# Side-chain substitutions in a minibinder against a DUF4936 family protein

The surface covered by the binder lay across two helices of a DUF4936 family protein from Pseudomonadota. It was rich in alanine, with small polar residues and aspartates among the methyl groups. The 91-residue minibinder faced it with its first and third helices and two strands. All structures and binding effects described here were computed rather than measured.

Target sequence: MTDLYVYYRVARPRLTEARAAAAAVLDTMAASSGVTGTLHQRADDALTWMEVYRNIPDADPFLVTLDAAVDAAGLMACLDGERHVERFILCA

Starting binder sequence: SEREQLERRLAFLEKTIEAWREIMRRAEGEEEREKESVPIPNNGHTIRFTYKTLAALAFYQAGLPEKPYTSEEILEAMERALEDLKRKLAQ

Structure prediction before any mutation:
């Protein structure tokens, strides 16, 4: 079981487009995988967002699918800089 | 609920299969199919998927390992996954 934390900075002029694209990514992943993600903004920076996906049984195919949804939704074009992905597992 | 999640997955898989059949109908060869894209509406959003990105969704939904498949092999796997979801919902 893996938790994914995906974060990036949104380009201010594309904020509305980015919100729609991120919502579409989360909805696609929920529909295809059953994993309901959540979208957060940094408390002190409204342009820094984090997607959280919890309890993923197999992270590798999930990430391939997530990347495909991101490409299809056009999210990368809305970003200022890189998109970062962090994988976490429960401590033993 | 678990049932609501299964119903959403079933509905989306049906859309994925329909989109995949549309690509197969538009082009007969794999090379030509790789140039196609189709829109999929979901929860008030519509995303246009290319052949490659739709295949990634299909691999995940059908539980297929990432390796080369023909379009027909992918369709068959998705149809099996669809029947499995229907069986779970019928229980």
């Amino acid at each position: 079981m893996t938790d994914l934390y995906v974060y990036y900075r949104v380009a201010r002029p594309r904020l509305t487009e980015a919100r729609a694209a991120a919502a579409a990514v989360l909805d696609t992943m929920a529909a295809s995988s059953g994993v309901t993600g959540t979208l957060h903004q940094r408390a002190d920076d409204a342009l820094t967002w984090m997607e959280v996906y919890r309890n993923i049984p197999d992270a590798d195919p999930f990430l391939v699918t997530l990347d495909a949804a991101v490409d299809a939704a056009g999210l990368m074009a809305c970003l200022d800089g890189e998109r970062h992905v962090e994988r976490f597992i429960l401590c033993a | 609920s678990e049932r609501e999640q299964l119903e959403r997955r079933l509905a989306f898989l049906e859309k994925t299969i329909e989109a995949w059949r549309e690509i197969m109908r538009r082009a007969e060869g794999e090379e030509e199919r790789e140039k196609e894209s189709v829109p999929i509406p979901n929860n008030g959003h519509t995303i246009r998927f290319t052949y490659k990105t739709l295949a990634a969704l299909a691999f995940y939904q059908a539980g297929l390992p990432e390796k080369p498949y023909t379009s027909e092999e992918i369709l068959e796997a998705m149809e099996r996954a669809l029947e499995d979801l229907k069986r779970k919902l019928a229980q």

Each trial modified the best design so far, initially the starting binder. Substitutions always refer to the binder.

## Contacts around target Ser32 and Asp27

In trial 1, the F12L/Q61K variant was predicted to interact far more weakly than the starting binder. Binder Phe12 had packed on target Ala31 and Ser32, and binder Gln61 on Ser32. The variant had no reliable placement, perhaps because leucine covered less of this patch or because lysine brought an unpartnered charge.

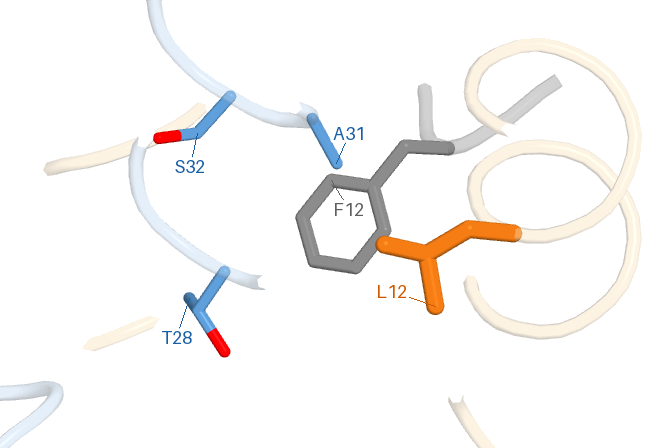
F12L beside target Thr28, Ala31 and Ser32, with the old side chain in gray, the new one in orange and target residues in blue. Dashes in these pictures mark polar contacts in a single prediction; some don't hold up in repeat predictions, and the text doesn't count them.

When R9S/H45A was introduced in trial 2, the modelled complex was weaker. Binder Arg9 had rested on target Gly34, while binder His45 had packed on target Ala23 and Ala24 and hydrogen-bonded to Asp27. Both replacements were much shorter and may have fallen short of the surface, although the binding position was too uncertain to tell.

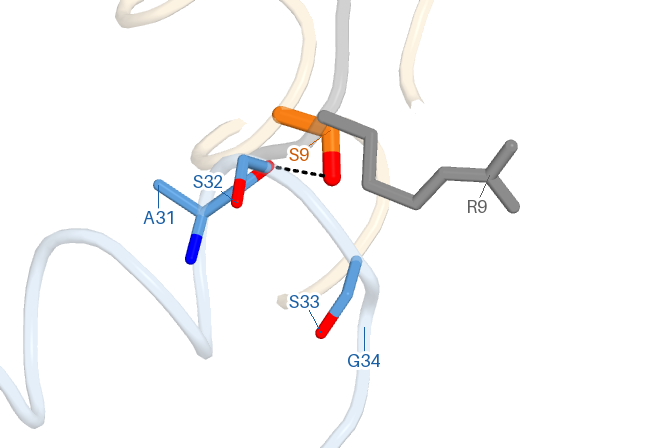
R9S beside target Ala31, Ser32, Ser33 and Gly34.

In trial 3, the binder carrying H45Y/A56T showed a large predicted loss of affinity and no dependable binding geometry. Tyrosine may have been too long for the space that binder His45 occupied. Alternatively, threonine's hydroxyl may have been poorly accommodated where binder Ala56 had grazed target Val64, Thr65 and Ala68.

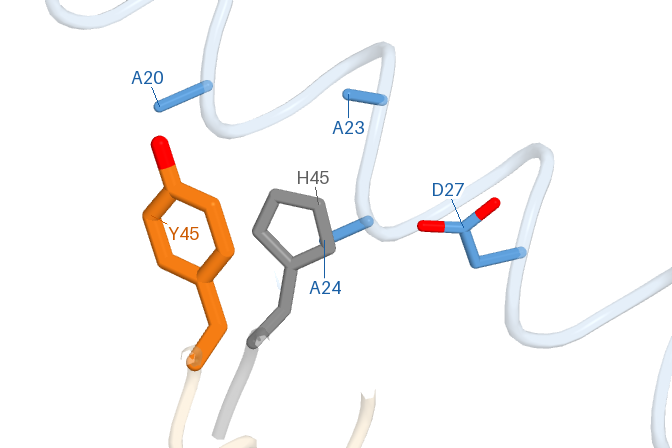
H45Y, superposed on the earlier design's pose, near target Ala20, Ala23, Ala24 and Asp27.

## The third helix and neighbouring contacts

The sequence containing A56V, in trial 4, was predicted to bind much more tightly. Where alanine had only brushed the target, binder Val56 packed against target Val64 and Ala68. Its extra methyl groups probably filled a nonpolar gap without burying a hydroxyl, as the similarly shaped threonine might have done. A56V was carried forward.

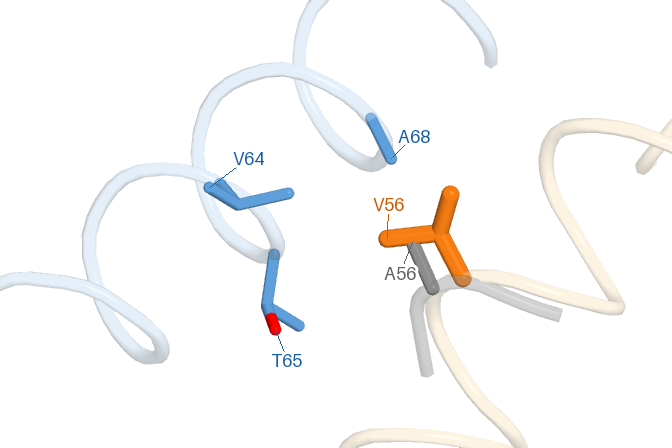
A56V beside target Val64, Thr65 and Ala68.

In trial 5, the Q5M/L57M change sharply decreased the computed affinity. Binder Met5 still lay against target Gly34 but could not reproduce glutamine's hydrogen bond to that residue's backbone. Binder Met57 packed on target Thr65, whereas leucine had lightly touched Thr28, Ser32 and Thr65. The closer packing apparently did not offset the lost bond or the greater flexibility of methionine.

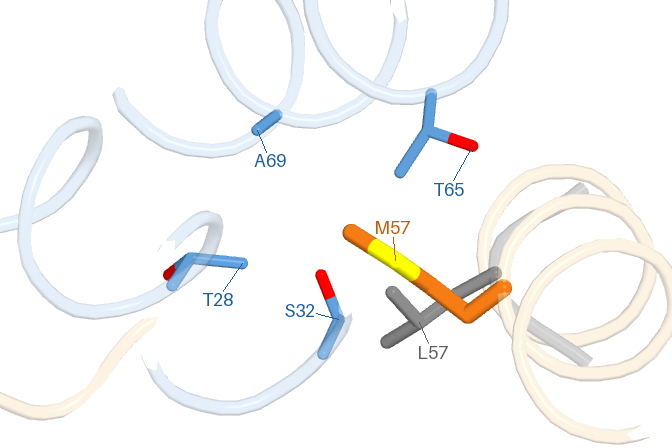
L57M beside target Thr28, Ser32, Thr65 and Ala69.

The H45Y/Y60R variant of trial 6 lost much of its predicted affinity and could not be placed with confidence. Binder Tyr60 had spanned both target helices, contacting Ser32, Ser33, Pro61, Phe62 and Thr65. A flexible, charged arginine seemed a poor substitute for that ring, but the recurrence of H45Y prevented a separate judgement.

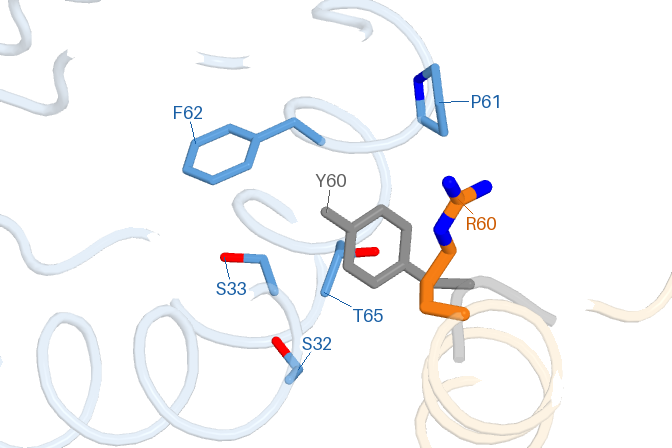
Y60R beside target Ser32, Ser33, Pro61, Phe62 and Thr65.

## The strands against the alanine patch

In trial 7, the modelled interaction of the N42F/I47V variant was far weaker than that of the best design so far, and its geometry was unresolved. Phenylalanine could not form the hydrogen bond from binder Asn42 to the backbone of target Asp27. Valine also shortened binder Ile47, which had packed on target Ala24, Ala72 and Ala73. Either loss could have contributed.

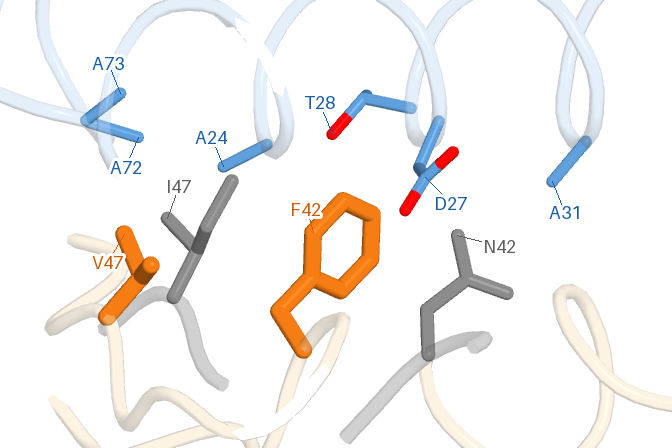
N42F/I47V near target Ala24, Asp27, Thr28, Ala31, Ala72 and Ala73.

When R9Q/I47L was introduced in trial 8, the predicted complex was tighter. Binder Leu47 kept isoleucine's contacts and also reached target Ala69, while binder Gln9 skimmed target Ala31 through Gly34 just as arginine had in the preceding design. Leucine's branching may have fitted the alanine patch better, although neither substitution was tested alone. Both were carried forward.

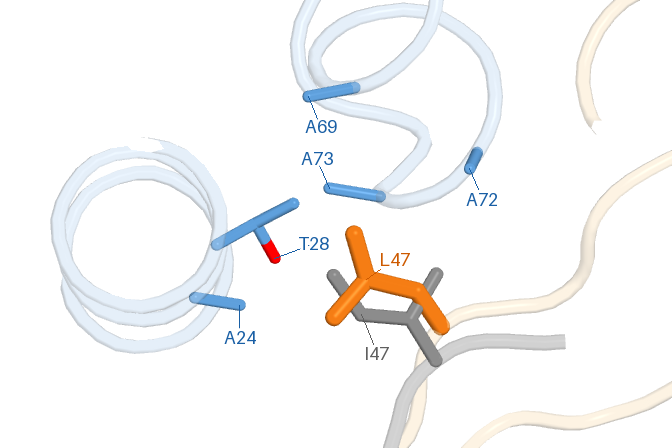
I47L beside target Ala24, Thr28, Ala69, Ala72 and Ala73.

Compared with the best design so far, the binder carrying L47F in trial 9 showed a steep loss of computed affinity. Binder Leu47 had nestled among target Ala24, Ala69, Ala72 and Ala73, but phenylalanine yielded no credible complex. This single substitution suggested that the site was too shallow for a rigid aromatic ring, despite being nonpolar.

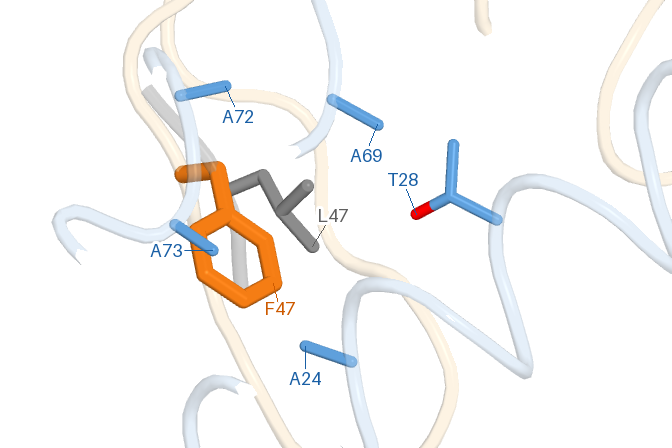
L47F beside target Ala24, Thr28, Ala69, Ala72 and Ala73.

## The Ser32 patch and the Ala72 edge

The sequence containing Q9V/Q61I, in trial 10, was expected to bind far more loosely, and its position was uncertain. Binder Gln9 had grazed target Ala31 through Gly34, and binder Gln61 had packed on Ser32. Branched hydrocarbons may have been ill suited to the serine hydroxyls and exposed backbone here, and both residues also favor helices less than glutamine does.

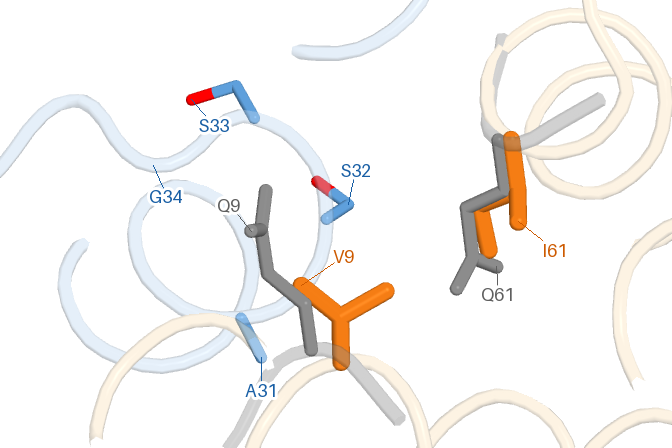
Q9V/Q61I near target Ala31, Ser32, Ser33 and Gly34.

In trial 11, the F12W/R48Q change greatly decreased the predicted affinity and left no trustworthy pose. Binder Phe12 had covered target Thr28, Ala31 and Ser32, where tryptophan may have been too bulky. Binder Arg48 had formed a backbone-to-backbone hydrogen bond with target Ala72. Glutamine could in principle keep that bond, so any cost there probably arose another way.

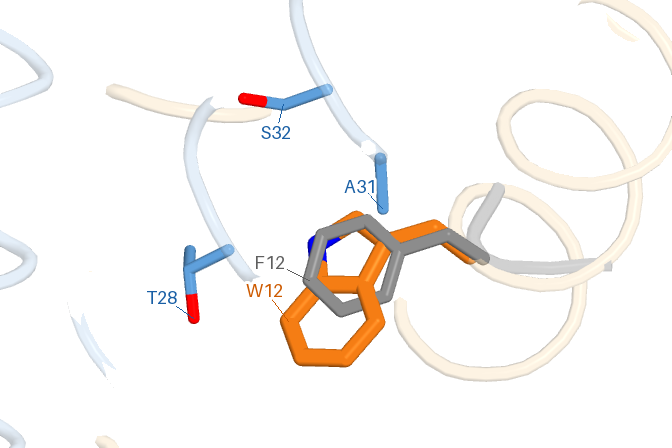
F12W, superposed on the earlier design's pose, near target Thr28, Ala31 and Ser32.

The F12Y/F49H variant of trial 12 lost heavily in predicted affinity, with no settled placement on the target. Tyrosine added a hydroxyl to the ring of binder Phe12, and histidine replaced binder Phe49, which had packed on target Ala72. Both put polar atoms into hydrocarbon side chains, possibly at the cost of shedding water without gaining a hydrogen bond.

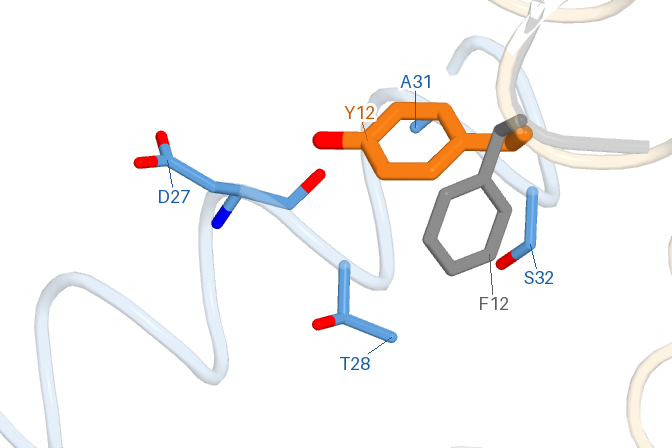
F12Y, superposed on the earlier design's pose, near target Asp27, Thr28, Ala31 and Ser32.

In trial 13, the V56I/Y60K variant was computed to interact far more weakly, and its contacts could not be assigned. Isoleucine may have overfilled the space that binder Val56 occupied against target Val64, Thr65 and Ala68. Lysine, like arginine earlier, removed the broad ring of binder Tyr60, so the tolerance for isoleucine itself remained unknown.

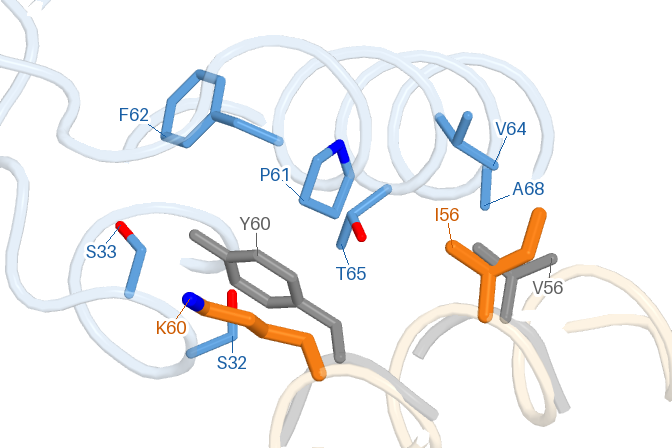
V56I/Y60K, superposed on the earlier design's pose, near target Ser32, Ser33, Pro61, Phe62, Val64, Thr65 and Ala68.

When R48D was introduced in trial 14, the predicted complex was much weaker and poorly defined. Binder Arg48 had bonded to target Ala72 through its backbone, so the contacts did not explain the result. Aspartate is a poor strand former, and its charge might have been repelled by nearby target Asp71. Losing arginine's positive charge could also have mattered in the earlier glutamine variant.

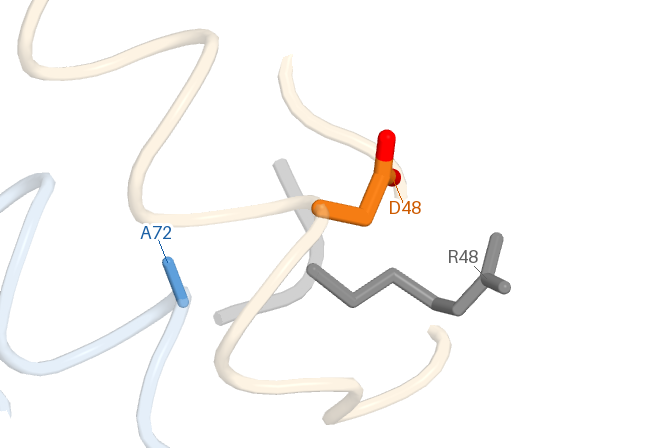
R48D, superposed on the earlier design's pose, near target Ala72.

In trial 15, the binder carrying F12V/L57N showed a large loss of modelled affinity and no convincing pose. Valine probably covered less of target Thr28, Ala31 and Ser32 than binder Phe12 had. Binder Leu57 had made only glancing contact with target Thr28, Ser32 and Thr65, but a polar asparagine could have unsettled the binder's own helix.

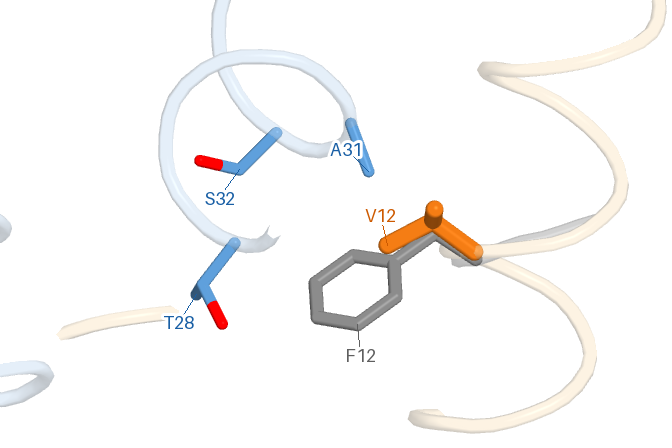
F12V, superposed on the earlier design's pose, near target Thr28, Ala31 and Ser32.

The sequence containing Q9K/T53P, in trial 16, was predicted to bind much more loosely, with an undetermined geometry. Binder Thr53 had packed on target Ala68 and Asp71. Proline lacks a backbone amide hydrogen and may have distorted the third helix. Lysine restored a positive charge at binder position 9, near target Gly34, with no separable effect.

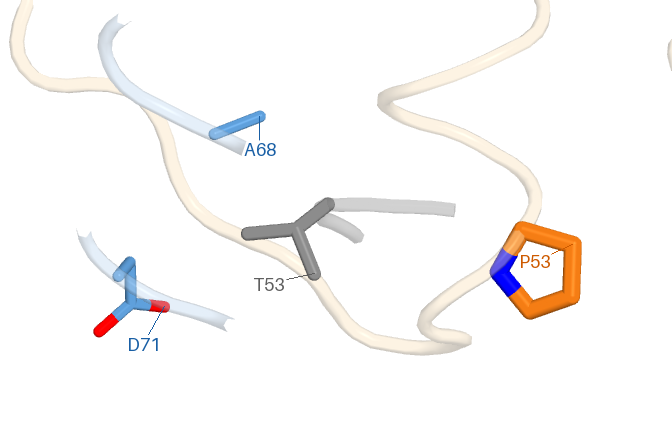
T53P, superposed on the earlier design's pose, near target Ala68 and Asp71.

## The strands and first helix near target Asp27

In trial 17, the P39E/P41E change increased the predicted affinity. Neither position in the binder's first strand made a persistent target contact before or after, but binder Asn42 gained a hydrogen bond to target Asp27. Removing the prolines may have let the strand adopt a more favorable shape, an indirect effect that could not be assigned to either substitution. Both were carried forward.

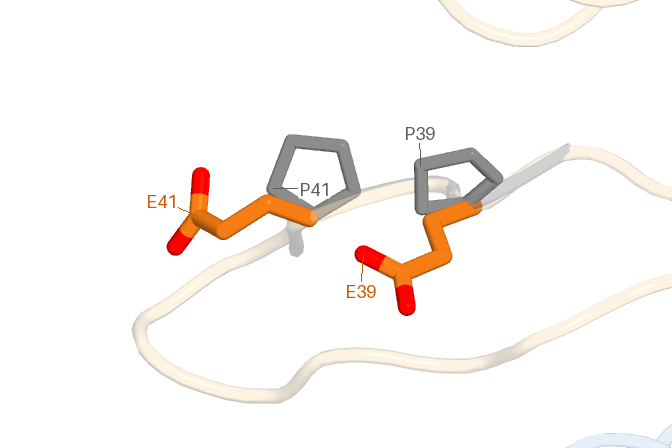
P39E/P41E, with no target residue close enough to be drawn.

The Q5E/F49N variant of trial 18 lost a great deal of computed affinity. Binder Glu5 stayed against target Gly34 but, lacking an amide donor, lost the hydrogen bond that glutamine had by then made to the target Ala30 backbone. Binder Asn49 only grazed target Ala72, and binder Leu47 lost its packing on target Ala24. New packing of binder Arg8 on target Ala31 evidently did not compensate.

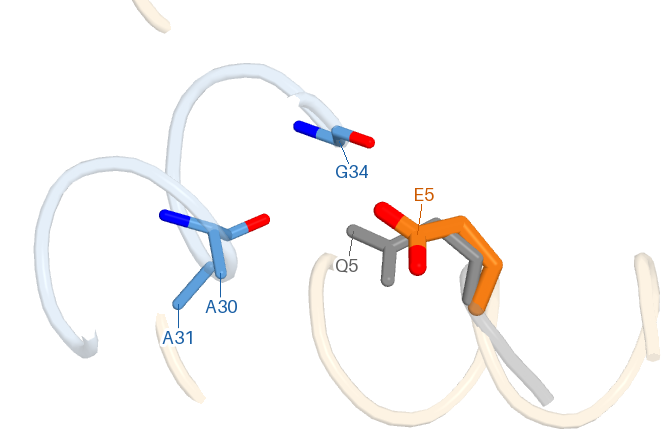
Q5E beside target Ala30, Ala31 and Gly34.

In trial 19, the H45L variant was predicted to interact about as strongly as the best design so far. Binder Leu45 packed on target Ala23, Ala24 and Asp27, as histidine had, and binder Leu47 regained contact with target Ala69. Position 45 therefore seemed to depend more on size than on hydrogen bonding, consistent with the earlier alanine and tyrosine variants. H45L was not retained.

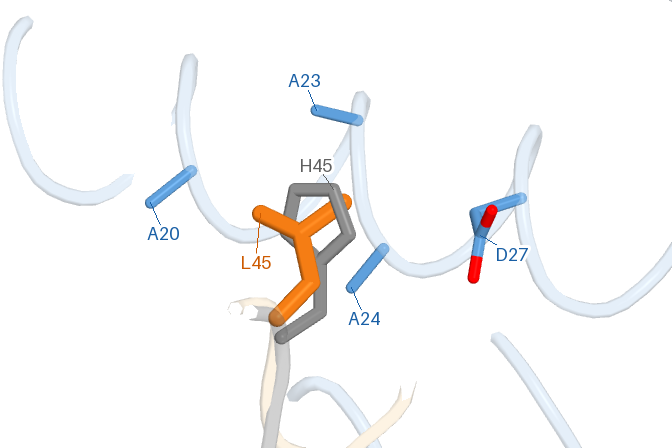
H45L beside target Ala20, Ala23, Ala24 and Asp27.

## The whole interface

The best design overall came from trial 17 and carried R9Q, P39E, P41E, I47L and A56V. It was predicted to bind far more strongly than the starting binder, through a confidently modelled interface.

Final binder sequence: SEREQLERQLAFLEKTIEAWREIMRRAEGEEEREKESVEIENNGHTLRFTYKTLAVLAFYQAGLPEKPYTSEEILEAMERALEDLKRKLAQ

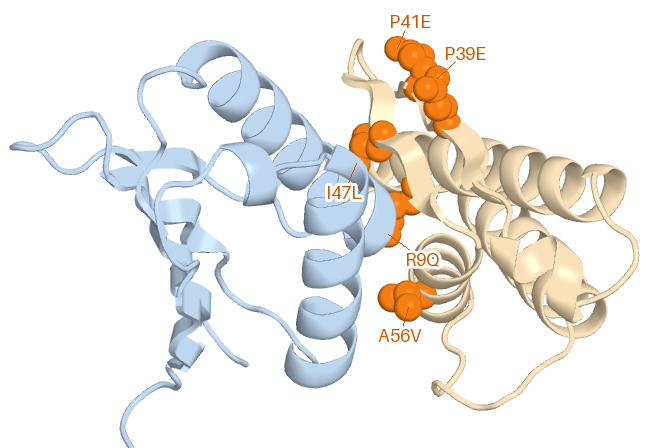
The final complex, with the target in pale blue, the binder in pale orange and side chains that differ from the start as orange spheres.

The predictions favored closely sized nonpolar side chains against this alanine-rich target. The clearest case was binder Val56, against target Val64, Thr65 and Ala68. Binder Leu47 suited the patch around target Ala24 and Ala72, and position 45 accepted histidine or leucine. The favored design also kept the rings of binder Phe12 over target Ala31 and Ser32, Phe49 on target Ala72, and Tyr60 across both target helices, although these were only ever replaced alongside another substitution.

Among polar contacts, the models favored a donor at binder Gln5 for the target backbone, binder Asn42 and Asn43 at target Asp27, and the backbone bond from binder Arg48 to target Ala72. Binder Thr53 and Gln61 supplied further packing, and the first strand scored a predicted gain with glutamates in place of its prolines. Phenylalanine at binder position 47 and aspartate at 48 were each disfavored alone. With less certainty, the predictions also argued against resizing the interface rings, making them polar or charged, and placing proline at position 53.